User: The target is an HTH marR-type domain-containing protein from bacteria: MKLLKWLSVTDRFYKIYLDKQLAPYGINSSQHMFLIKICDSPGILQDSMINMFYVHPSNIVRTIAALEKQGMITRSPHEQDKRTCRLYPTDRALSVVEDIRTVCKKTEALLLQDLSESEKNLLTDLLMRAGKNITAELHIERKEEEFDD
The starting design is a 73-residue minibinder: GKEEIKRMLRRVERAAKTSAKEFMKLYLEFRKKVAKADLSKAEKKEFMRKAVELFPEAVAYAERTGEPWPGDD
Where does it sit on the target?

Expert: The binder's third helix lies across a patch formed by target P42, Y88, P89 and L94, bordered by charged residues such as R86, D91 and D99. Its second helix reaches target D40, and its tail loop meets target L45 and R86. All the structures and binding effects discussed here are computed predictions, not measurements.

User: Binder D72, in the tail, rests on target L45 and forms a salt bridge with target R86. What happens to binding if we go with D72Q?

Expert: Predicted binding gets weaker, so the starting design stays. The variant cannot be placed reliably on the target. Glutamine is longer and uncharged, but without contacts to inspect, the cause is uncertain.

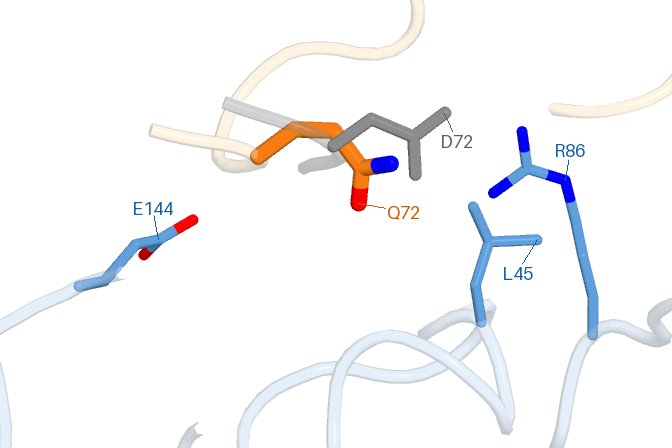
D72Q is overlaid on the earlier pose near target L45, R86 and E144, with the old side chain gray, the new one orange and target residues blue. Each close-up shows one of several predicted models, with close polar atoms joined by dashes; the discussion ignores those that don't recur across predictions.

User: Binder E63, in helix 3, pairs with target R86 but lies near the like-charged E79, while binder D73 has no stable contact. Should E63Y+D73H be avoided?

Expert: Not necessarily; it is predicted to be neutral, and is not kept. Y63 lies against target E79 and Q80, and H73 finds no lasting partner. The binder shifts, bringing its Y27 onto target P42 and its K45 onto target L94, which may offset the lost salt bridge.

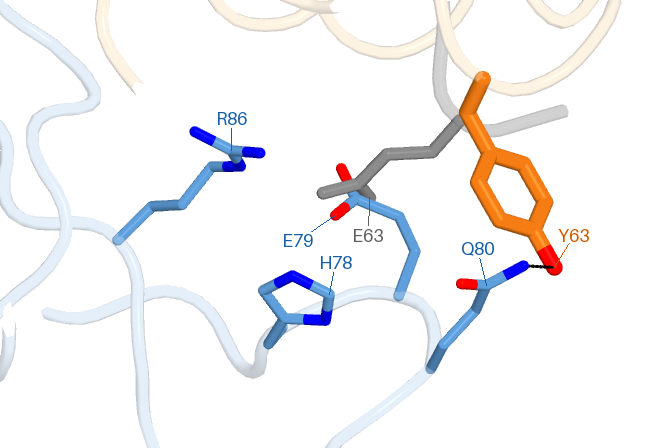
E63Y is shown with target H78, E79, Q80 and R86.

User: Binder F55, in helix 3, sits against target P42 and Y88. What happens to binding in the F55S variant?

Expert: It is predicted to go down, so F55 stays. No dependable pose emerges, but a polar hydroxyl plausibly suits these proline and tyrosine rings poorly.

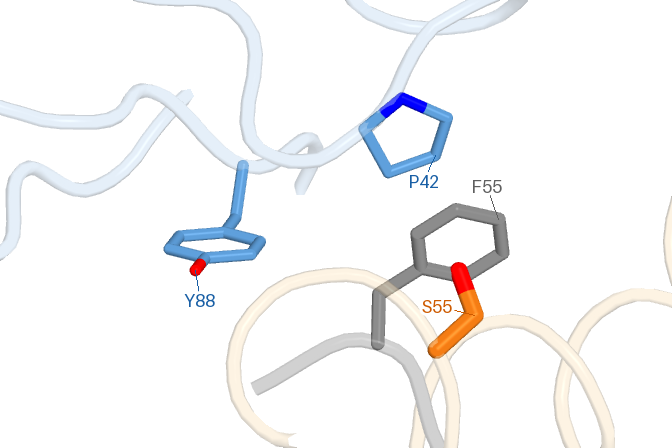
F55S is overlaid on the earlier pose beside target P42 and Y88.

User: Binder W69, in the tail, leans on target R86. Will the target be bound less tightly after W69Y?

Expert: No, more tightly by prediction, making this the best design so far. Y69 hydrogen-bonds to the backbone of target P42, and the pose shifts. Binder M24 meets target S41, and binder Y27 touches target P42 and bonds to the C39 backbone, while binder R31 loses its bond to the target D40 backbone. The smaller ring may let helix 2 settle against this stretch of the target.

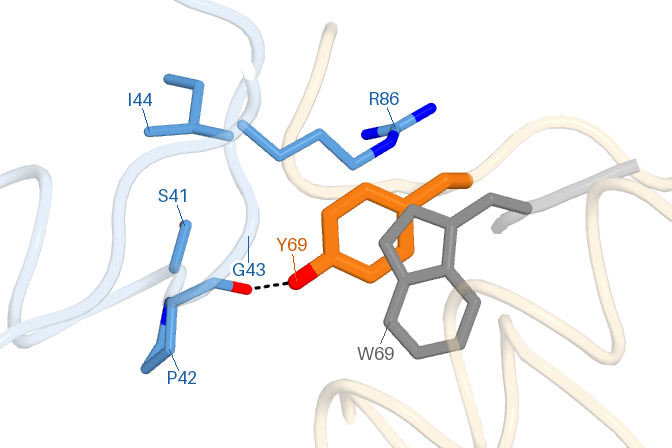
W69Y is shown with target S41, P42, G43, I44 and R86.

User: Binder K45, in helix 3, touches target S95. How is the thermodynamic favourability of binding affected by K45L?

Expert: It goes up by a large computed margin, and K45L joins W69Y in the best design so far. The leucine nestles against target D91, L94 and S95. Binder L28 also gains contact with target D40, and binder R31 a salt bridge with target E98. A branched nonpolar side chain probably fits this target helix better than a flexible, charged one.

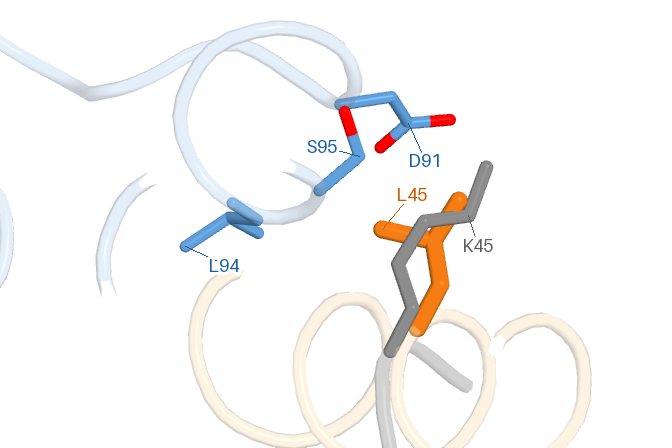
K45L is shown with target D91, L94 and S95.

User: Binder K32, in helix 2, forms a salt bridge with target D148. Can K32T be regarded as beneficial for engaging the target?

Expert: No, it is predicted to be detrimental, and is dropped. T32 holds no regular contact, binder L28 leaves target D40, and binder R31 parts from target E98. The cost may come from this wider loosening of helix 2.

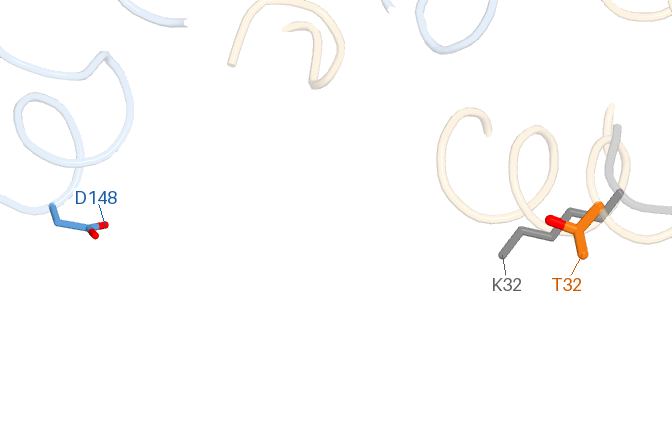
K32T is shown with target D148.

User: Binder R31, next door, pairs with target D40 and E98 and lies against the like-charged R101. What happens to binding with R31M?

Expert: Modelled binding gets weaker, so R31 stays. M31 only grazes target L94, which binder M48 now also contacts. Methionine may be a poor match for these charged surroundings, though that does not establish that the salt bridges are essential.

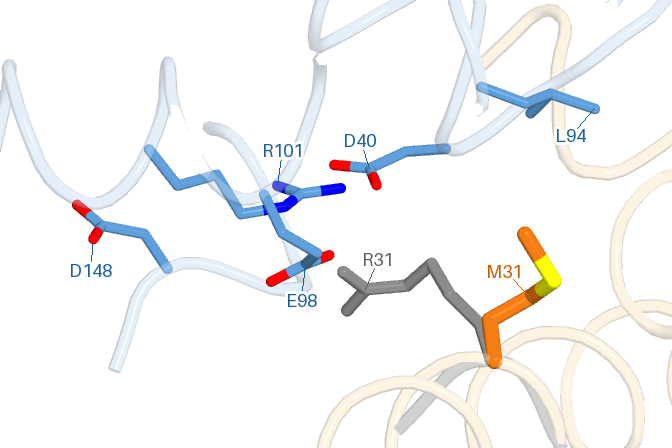
R31M is shown with target D40, L94, E98, R101 and D148.

User: Binder F55 contacts target P42 and Y88, and binder D73 brushes target M52 and K143. Should F55A+D73Q be avoided?

Expert: No, the pair boosts predicted binding and enters the best design so far. A55 still touches target P42 and Y88, and Q73 skims target K143. Binder M24, M48 and Y69 gain contacts with target P42, L94 and G43 respectively, while binder V52 leaves P42 and binder D72 loses a hydrogen bond to the target L45 backbone. Alanine, small like serine but nonpolar, may allow a closer fit, although neither edit can be credited alone.

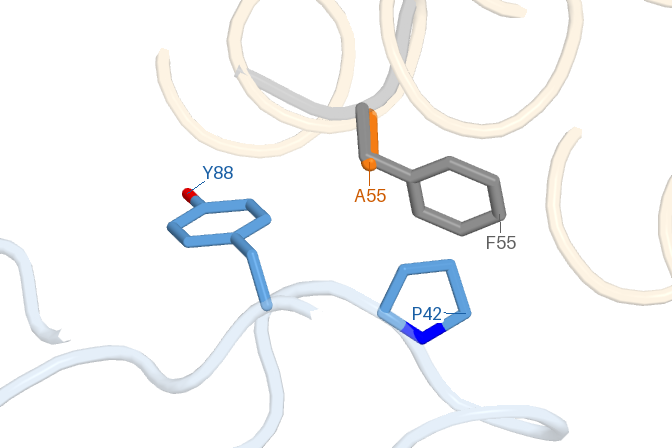
F55A is shown with target P42 and Y88.

User: Binder R31 now pairs with target D40, E98 and D149, still beside R101. What happens to binding in the R31A variant?

Expert: It is expected to stay put, and R31 is retained. A31 has no persistent contact, so the salt bridges appear dispensable here, perhaps because repulsion from target R101 disappears with them. The contacts do not explain why methionine fares worse, albeit in a different design.

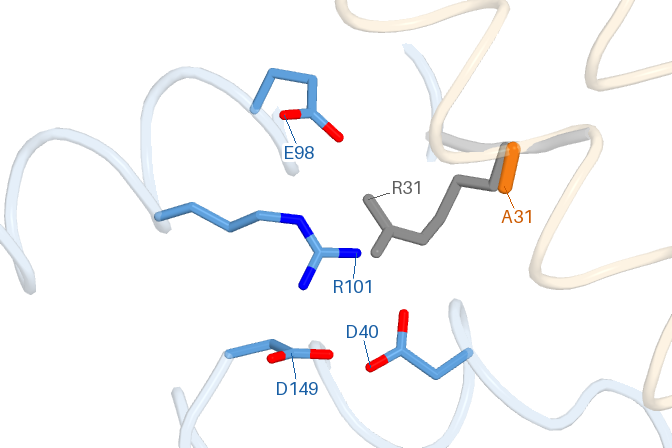
R31A is shown with target D40, E98, R101 and D149.

User: Binder D72 still meets target L45 and pairs with target R86. Will the target be bound less tightly after D72S?

Expert: No, about equally tightly in the prediction, and D72 stays. S72 only brushes target L45 and loses the salt bridge. Lost charge alone therefore seems unlikely to explain D72Q; glutamine's length or the earlier design's pose may matter.

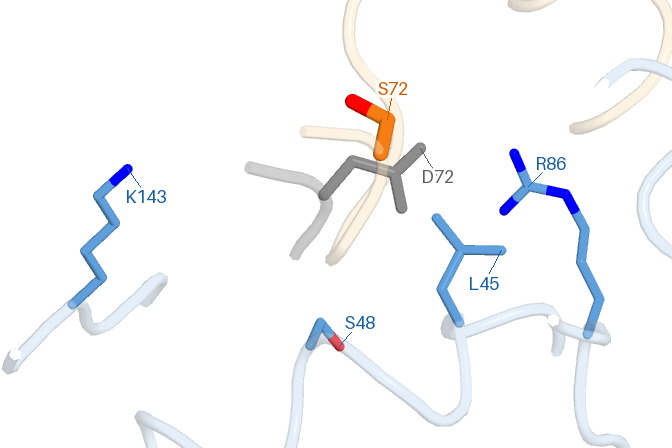
D72S is shown with target L45, S48, R86 and K143.

User: Binder P56, in helix 3, rests on target Y88. How does P56A affect the favourability of binding?

Expert: Computed favourability is essentially unaffected, so the edit is left out. A56 keeps the contact, suggesting either compact side chain serves. Binder A55 slips off target Y88, and binder E63 nears the like-charged target E79.

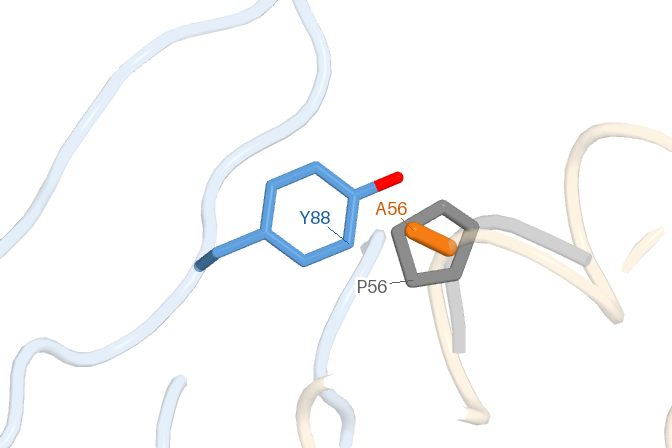
P56A is shown with target Y88.

User: Binder Q73, at the tail's tip, lightly touches target K143. Can Q73T be regarded as beneficial?

Expert: No, it is predicted to be inconsequential, and Q73 remains. T73 hydrogen-bonds through its backbone to target K143, and binder K41 pairs with target D99. Such polar contacts may add little because water competes for them.

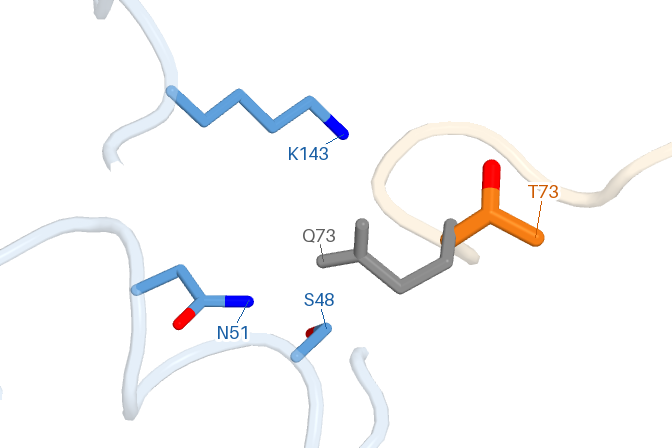
Q73T is shown with target S48, N51 and K143.

User: Binder K32 now only grazes target D148 and D149, and binder K41, in helix 3, just reaches target D99. What happens if we go with K32L+K41R?

Expert: Nothing really; predicted binding is roughly unchanged, and neither edit is kept. L32 has no stable partner, while R41 pairs with target D99 and bonds to the target S95 backbone. The effects could cancel, or K32 may have little left to lose in this design.

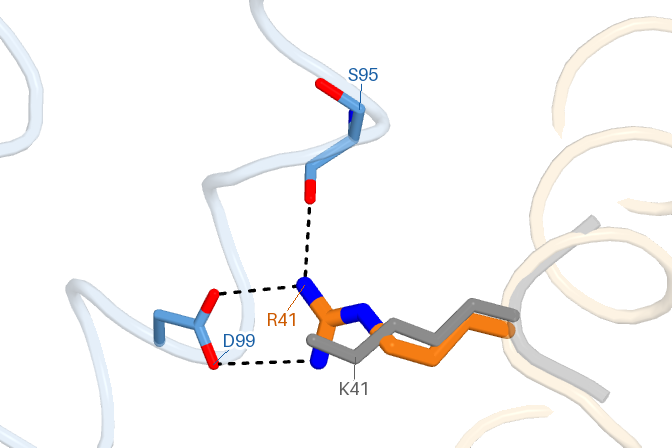
K41R is shown with target S95 and D99.

User: Binder M24, in helix 2, covers target S41 and P42. What happens to binding in the M24L variant?

Expert: It is expected to hold level, so M24 stays. L24 keeps only the S41 contact. Binder V59 meets target G43 and binder D72 bonds to the target L45 backbone, while binder G71 loses its backbone bond to target S48. These small trades may balance.

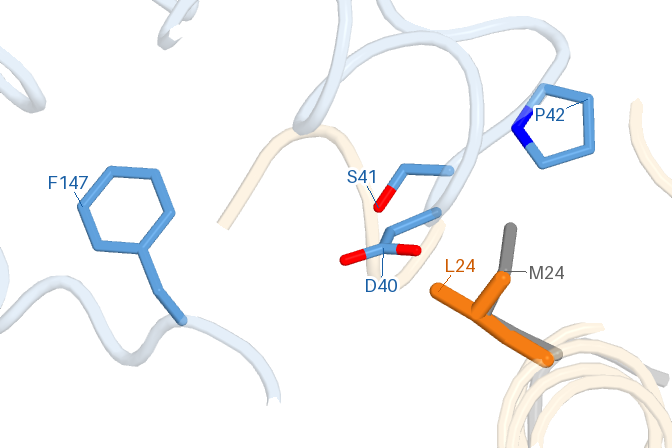
M24L is shown with target D40, S41, P42 and F147.

User: Binder A35, in helix 2, touches target E98, and binder Y69 lies on target P42 and G43, bonding to the P42 backbone. Will the target be bound less tightly after A35M+Y69F?

Expert: No, about as tightly by prediction, and the pair is not carried forward. M35 still touches target E98, and F69 keeps only target G43. Binder R31 loses its salt bridge to target D40, and binder L45 and M48 come off target D91 and L94 respectively. The contacts do not explain why this costs so little, but the tyrosine hydroxyl seems not to be essential.

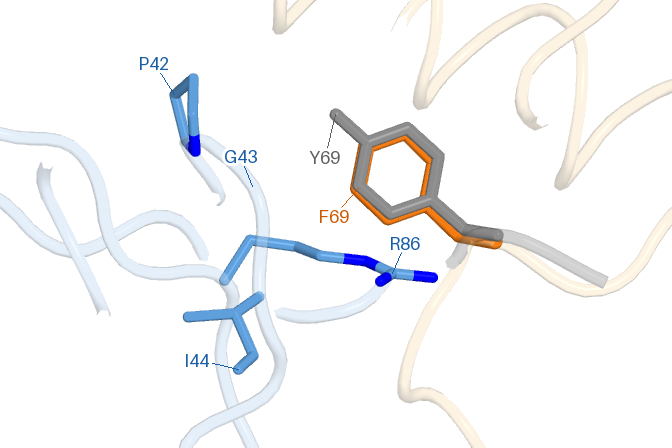
Y69F is shown with target P42, G43, I44 and R86.

User: Binder E63 forms a salt bridge with target R86. How is the favourability of binding affected by E63A?

Expert: It is about the same as modelled, and E63 is retained. A63 touches target E79 instead. As with the tyrosine variant, removing an acid near E79 may compensate for losing the R86 pairing.

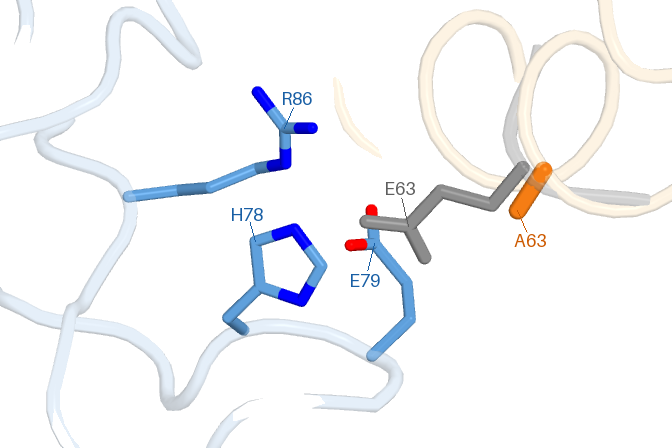
E63A is shown with target H78, E79 and R86.

User: Which design is best overall?

Expert: The one carrying K45L+F55A+W69Y+D73Q, which has a confidently modelled interface and is predicted to bind far better than the start: GKEEIKRMLRRVERAAKTSAKEFMKLYLEFRKKVAKADLSKAEKLEFMRKAVELAPEAVAYAERTGEPYPGDQ

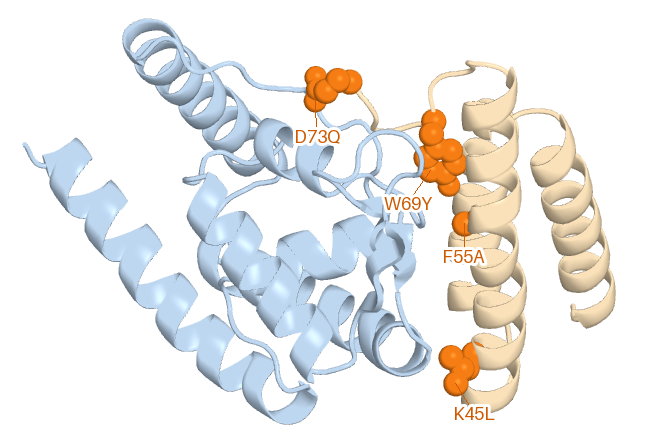
The whole final complex is shown with the target pale blue, the binder pale orange and side chains that differ from the start as orange spheres.

User: What does this target want from a binder?

Expert: The predictions favour snug nonpolar packing along binder helix 3. The clearest preference is leucine at binder position 45, against target D91, L94 and S95. Binder M48 and V52 extend that surface over target L94 and P89, and compact residues at binder 55 and 56 suffice against target Y88.

Around target C39 to G43, the favoured design uses binder M24, Y27 and L28, with an aromatic ring smaller than tryptophan at binder 69. Tyrosine serves there, and phenylalanine is tolerated alongside A35M.

The salt bridges from binder R31, E63 and D72 can each be given up in the best design with little predicted change, and extra polar contacts bring no clear gain. The predictions argue against serine at binder 55, methionine at 31, threonine at 32 and glutamine at 72, at least in the designs where they appear.